# A nanobody against a cyanobacterial caspase domain protein

The target was a peptidase C14 caspase domain-containing protein from Cyanophyceae.

Target sequence: MNNFWAICIGIEEYLHYQPLRGAENRAQALYRYFFAESNLPSDQLLLLTDTSPSPGKRSTYPNHNNILEWINDIPVNIEYCWFFFQGYGINYQGEDYLLPIDSNINTVTQTGIKVRSLFEKLQTRSKNLLVILDLQNPLKDGKLGQVTLKIAQKKGISLIFFLSFPFLSKH

Starting nanobody, numbered sequentially along the chain: EVQLVESGGGLVQAGESLRLSCAASGSTSSIDAMGWYRQPPGKQREGVAAILAYNLKFYAESVKGRFAISKANAKNTVYLQMNSLRPEDTAVYYCKVWQKLNDYWGQGTQVTVSS

Backbone model:
Amino acid sequence: MNNFWAICIGIEEYLHYQPLRGAENRAQALYRYFFAESNLPSDQLLLLTDTSPSPGKRSTYPNHNNILEWINDIPVNIEYCWFFFQGYGINYQGEDYLLPIDSNINTVTQTGIKVRSLFEKLQTRSKNLLVILDLQNPLKDGKLGQVTLKIAQKKGISLIFFLSFPFLSKH
Amino acid sequence: EVQLVESGGGLVQAGESLRLSCAASGSTSSIDAMGWYRQPPGKQREGVAAILAYNLKFYAESVKGRFAISKANAKNTVYLQMNSLRPEDTAVYYCKVWQKLNDYWGQGTQVTVSS
Repeated sequence: MNNFWAICIGIEEYLHYQPLRGAENRAQALYRYFFAESNLPSDQLLLLTDTSPSPGKRSTYPNHNNILEWINDIPVNIEYCWFFFQGYGINYQGEDYLLPIDSNINTVTQTGIKVRSLFEKLQTRSKNLLVILDLQNPLKDGKLGQVTLKIAQKKGISLIFFLSFPFLSKH
Repeated sequence: EVQLVESGGGLVQAGESLRLSCAASGSTSSIDAMGWYRQPPGKQREGVAAILAYNLKFYAESVKGRFAISKANAKNTVYLQMNSLRPEDTAVYYCKVWQKLNDYWGQGTQVTVSS
């Protein structure tokens, strides 16, 4: 299946935020599903978690640079791309950001991943894009998600989106 | 072409339970995920729960521990068991199916929870 890419990101032990229970396990579950259902090479089926194995010498640690480097390696015009991210998200100045493991709230425009830019980049790669975002909002405001849902609808992106507050999670 | 048939909505009192179901028919091969969204009065549509392959389940934080999503693969049917309902769960609940190039929505079913 040369036209299929999958990236599964689950961040549990953030440097600057409270840990998110279960994030690694959900990313691993998706990874196992794709491994069982496909013959994708290790560079087309990616797992980035706090403890994920590094294929060869290339890091899978889910910091800002590694996530962007792996996304940039997706070829243009592939048939299918599945992108899964579980972690923190924040709205800042009218834009939604996904927060990598090394994100700093004081520099979110440099250390976060702007969802608008992410969706644009993934859409240049794939004709059929499924995005799964399971975000915790540490700010407890109503702003996160509105821009993301609007962009996905406008661009015709298949989006599964969940938003929660970290102190309420007991599962 | 996928057709969705929803059932199970209604009026209940706070603390009671409801079970929603959504049966998918037609060209149902290659369904990636099935799930539920809801639209509370005067608010935007929000995700409630989804179930993917490998029995992977996602829930909105507001419903974790109270709602349970499940799927009957032989029937292409997804269920939402809603326990300990609260007035803020009042909404039109929509079934959604993610299938490769297309997303499909049900017509919606009203759930009203009185205090």

All structures and binding effects described here were computed, and none was measured.

## CDR3 near target Y80 and N128

The first variant changed binder L101, a CDR3 residue that rested against target N128, to histidine. In the prediction, L101H appeared to be neutral. The histidine only grazed target K127, N128 and G156, while binder E61 and D103 lost their packing against target S164 and S158, respectively. The leucine contact was probably worth little, and the starting sequence remained the working design.

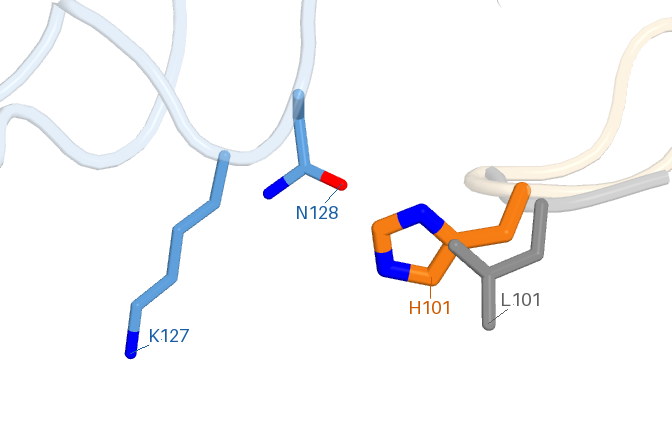
L101H near target K127 and N128, with the old binder laid onto the new pose, the old side chain in gray, the new one in orange and target residues in blue. Only one of the repeated predictions is pictured each time, with dashes for its possible hydrogen bonds; the description keeps to bonds found in a majority of the models.

Next door, K100Y replaced a binder lysine that lay against target Y80. As modelled, the change appeared to impair binding, and it was dropped. The tyrosine could not be placed reliably, so there were no new contacts to read. Possibly a rigid ring suited this site less than a flexible, positively charged chain.

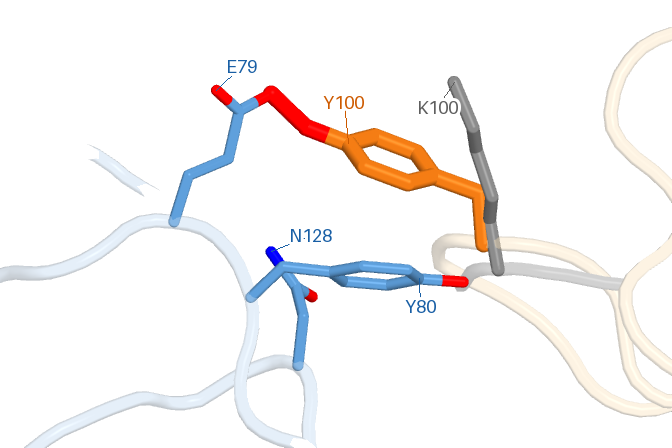
K100Y with target E79, Y80 and N128.

## CDR2 and the hydrophobic face of the target's strands

L52D put an aspartate in place of a CDR2 leucine that made glancing contact with target L30, I132 and I160. The binder was predicted to be less potent than the working design, so the leucine stayed. No trustworthy pose emerged, but a carboxylate among these aliphatic side chains would probably lose water without gaining a polar partner.

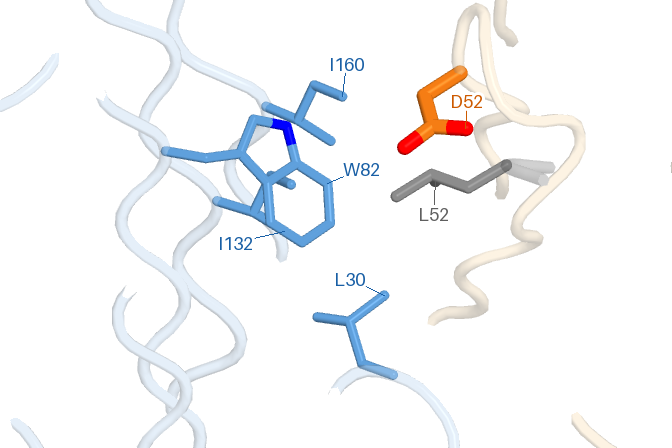
L52D with target L30, W82, I132 and I160.

Binder F58 sat against target F84, I132, D134 and F162, and F58Y added a hydroxyl to its ring. In the calculation this appeared to compromise binding, and it was not kept. The tyrosine's position was uncertain, so I could only suspect that a polar tip was unwelcome in this largely nonpolar patch.

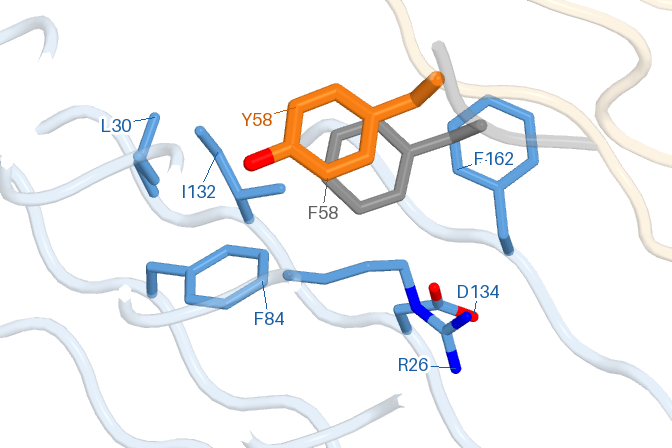
F58Y with target R26, L30, F84, I132, D134 and F162.

The next variant combined L52F with W98I. Binder L52 had only skimmed target L30, I132 and I160, whereas W98, in CDR3, lay on target I160 and hydrogen-bonded to the backbone of L159. Modelled together, the changes appeared to weaken binding, and both were discarded. There was no dependable pose. Isoleucine has no side-chain donor to replace the indole NH, and phenylalanine might have crowded position 52, but the two effects could not be separated.

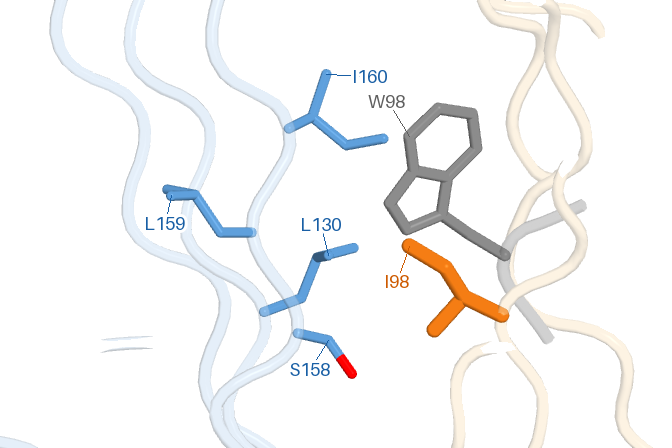
W98I with target L130, S158, L159 and I160.

F58M exchanged the binder's ring at target F84, I132, D134 and F162 for a flexible thioether chain. The predicted potency was about equal to that of the working design, which kept its phenylalanine. Methionine held on to target I132, D134 and F162 but not F84, and binder Q44 gained a contact with target Q146. A long nonpolar side chain apparently could do most of the ring's job.

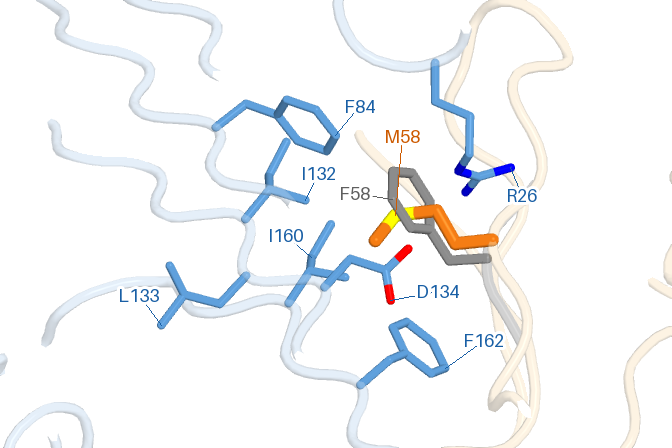
F58M with target residues including F84, I132, D134 and F162.

Y59F removed the hydroxyl from the neighbouring binder tyrosine, which only brushed target F162. The computed effect on binding appeared neutral, and the working design was unchanged. The phenylalanine had no well-defined placement, though the result suggested that the hydroxyl contributed little.

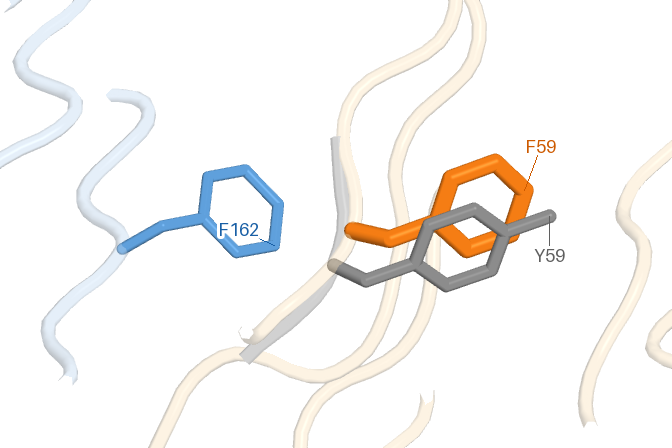
Y59F beside target F162.

## The helix at target Y33 and the CDR3 edge

Another variant paired Y54M in CDR2 with L101D in CDR3. Binder Y54 had leaned on target Y33, and L101 on target N128. In the model, the pair appeared to enhance binding, and this variant became the working design.

M54 kept the contact with target Y33 and also reached L30 and W82, while D101 made only marginal contact with N128. Elsewhere, binder L52 settled against target I132, and binder D103 lost its packing against S158. My reading was that methionine could bend into the hydrophobic space beside the helix where tyrosine could not. Because the changes came together, however, this variant could not assign the gain to either.

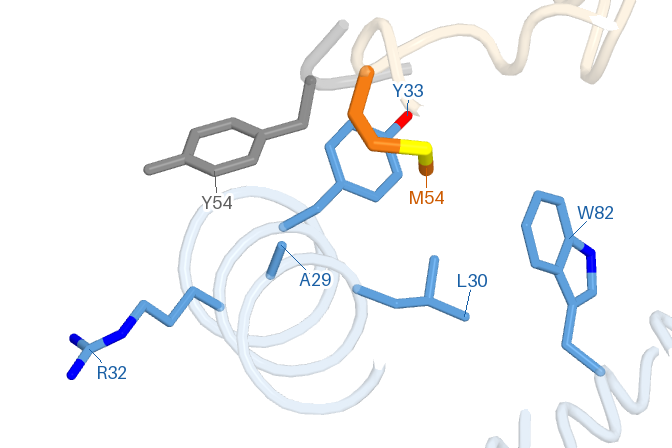
Y54M with target A29, L30, R32, Y33 and W82.

## The strand surface around target I160 and F162

A33I enlarged a binder alanine in CDR1 that lay just within reach of target I160. The prediction was for a much less potent binder than the working design, and alanine was retained. The isoleucine could not be located with confidence. A plausible explanation was that its branched side chain needed more room than the interface offered.

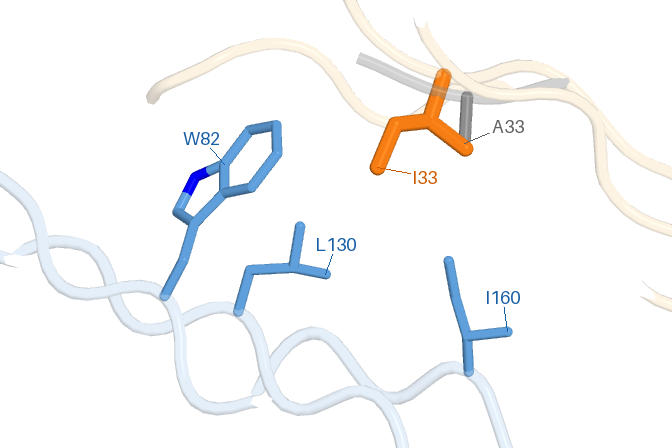
A33I with target W82, L130 and I160.

F58Y was then tried in the new background, where the binder's phenylalanine still met target F84, I132, D134 and F162. It again appeared to compromise predicted binding and was set aside. This time the pose could be read: tyrosine kept target F84 and F162 and picked up R26, but lost I132 and D134. The hydroxyl may have pushed the ring off a seat that both phenylalanine and methionine could occupy.

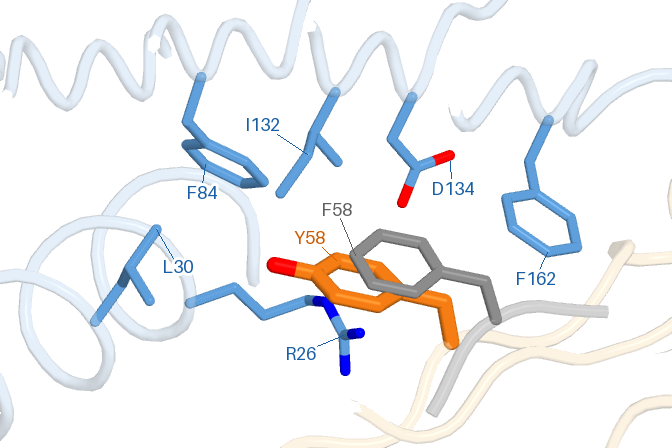
F58Y among target R26, L30, F84, I132, D134 and F162.

F58L shortened the side chain at that same patch, and with it D101L restored the binder's original leucine in place of an aspartate that scarcely reached target N128. The modelled combination appeared to impair binding, so neither change was carried forward.

L58 touched target I132 and F162 but not F84 or D134, and L101 only grazed K127 and G156. Binder M54 gained a backbone hydrogen bond to target Y33 and a contact with F34, whereas binder D32 lost target W82 and binder D103 lost its hydrogen bond to S158. Leucine may have been too short to span the patch, although the reversal at 101 could also have contributed.

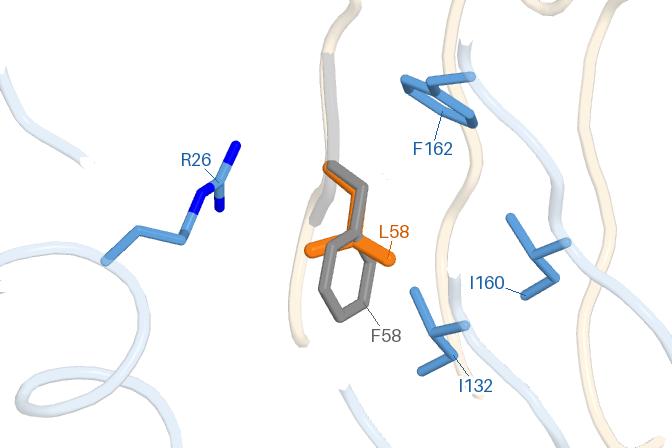
F58L with target R26, I132, I160 and F162, the old binder laid onto the new pose.

## Target Y80 and the backbone of L159

K100R replaced the binder lysine that, in the working design, both lay against target Y80 and hydrogen-bonded to it. The change was predicted to make the binder far more potent, and it entered the working design. Arginine still lay against Y80 but without the hydrogen bond, so the contacts did not explain the size of the gain. A flat guanidinium group can stack on an aromatic ring while keeping a positive charge, which might be why arginine fared better here than either lysine or tyrosine.

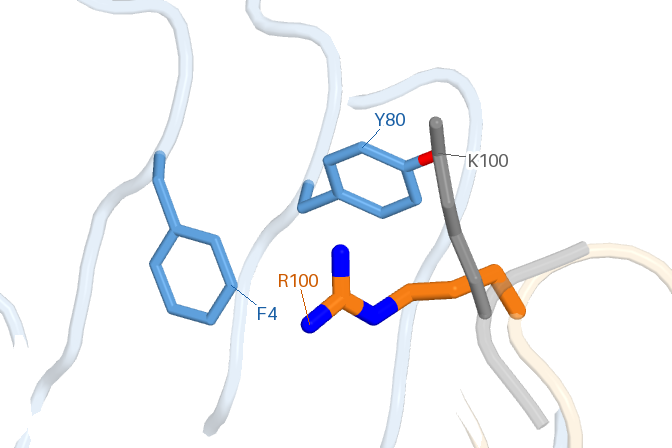
K100R with target F4 and Y80.

K57W and W98F were made together. Binder K57 had a backbone hydrogen bond to target R26, and binder W98 covered I160 while bonding to the backbone of L159. In the prediction, the pair appeared to compromise binding severely, and it was rejected.

W57 preserved the bond to target R26, as a main-chain interaction can. F98 still covered target I160 but lost the bond to L159. In CDR2, L52 came away from target I132 and M54 from target L30 and W82, while L56 gained L30. Both variants that removed W98 had thus fared poorly, which pointed to the indole's hydrogen bond, but each carried a second change that might have been responsible.

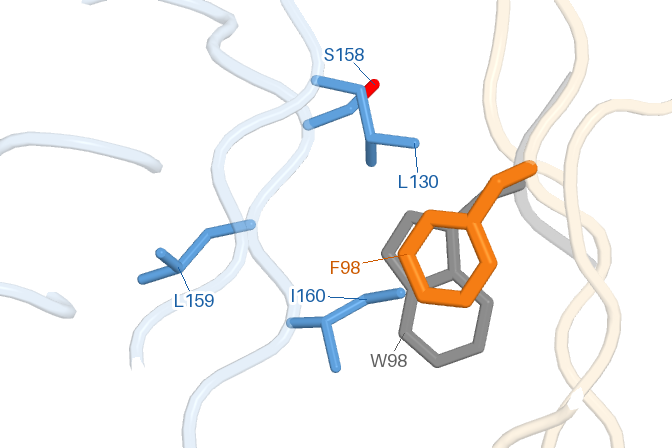
W98F with target L130, S158, L159 and I160.

## The CDR2 tip against the helix

M54F put a ring back where the binder's methionine touched target L30, Y33 and W82. As modelled, it appeared to impair binding greatly, and methionine stayed. Like the original tyrosine, phenylalanine engaged only target Y33. A new contact from binder E61 to target S164 and a hydrogen bond from binder D101 to target Y80 evidently did not compensate. This single change supported the idea that the site favored a slender, flexible side chain over an aromatic one.

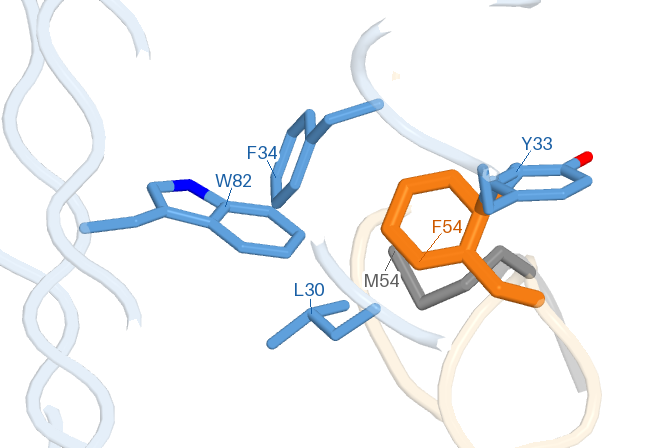
M54F with target L30, Y33, F34 and W82.

N55G removed the side chain of the adjacent binder asparagine, which had no persistent contact with the target. The variant was predicted to be more potent and became the working design. Glycine made no lasting contact either, but binder M54 gained target A29 while giving up W82, and binder E61 met target S164. The effect was probably indirect: glycine permits backbone angles that are costly for other residues, and may have let the loop sit more comfortably against the helix.

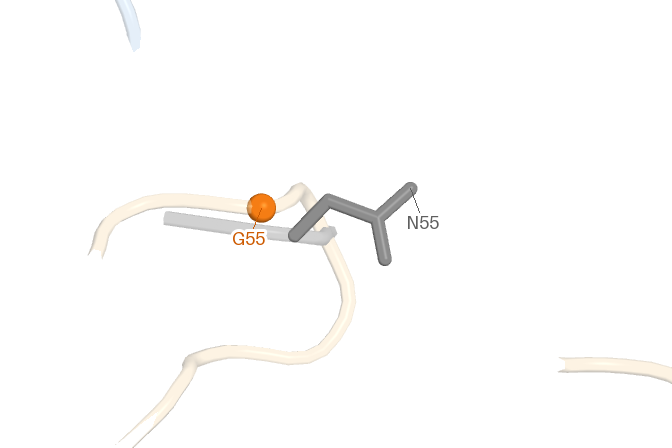
N55G, with no target residue close enough to be drawn.

## The whole interface

The best design carried Y54M, N55G, K100R and L101D. It was predicted to bind far better than the starting nanobody, and its interface was modelled with confidence.

Final sequence: EVQLVESGGGLVQAGESLRLSCAASGSTSSIDAMGWYRQPPGKQREGVAAILAMGLKFYAESVKGRFAISKANAKNTVYLQMNSLRPEDTAVYYCKVWQRDNDYWGQGTQVTVSS

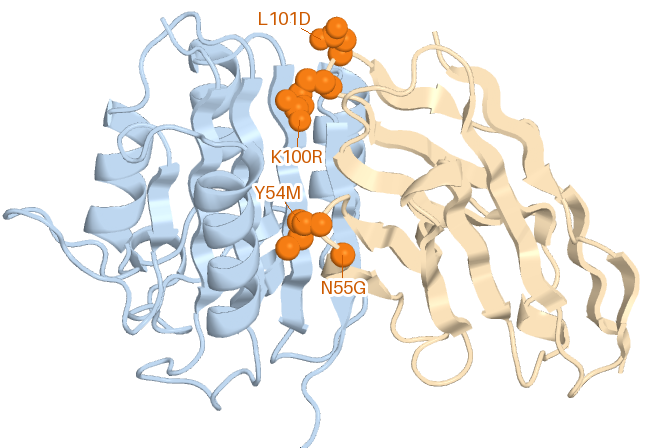
The final complex, with the target in pale blue, the binder in pale orange and the side chains that differ from the start as orange spheres.

The predictions favored a binder that covered the target's hydrophobic strands and adjoining helix with closely fitted nonpolar side chains. Binder F58 spanned target F84, I132, D134 and F162, with methionine an acceptable substitute, and binder A50 and L52 supported it at F162 and I132. Against target A29, L30 and Y33, the preference was for methionine at binder position 54, followed by glycine. Binder W98 lay on target I160 and bonded to the backbone of L159, and seemed worth keeping although it was never changed alone.

Around that core, the predictions strongly favored arginine at binder position 100, which in the final model lay against target F4 and Y80. Hydrogen bonds ran from the backbone of binder K57 to target R26, from binder K64 to S164, and from binder D103 to S158. The case for aspartate at 101 was less clear, since it bonded to target Y80 but sat near the like charge of E79 and was never tested alone.

The changes to avoid, by these predictions, were a negative charge at binder position 52, a bulky branched residue at 33, an aromatic ring at 54, and tyrosine at 58 or 100.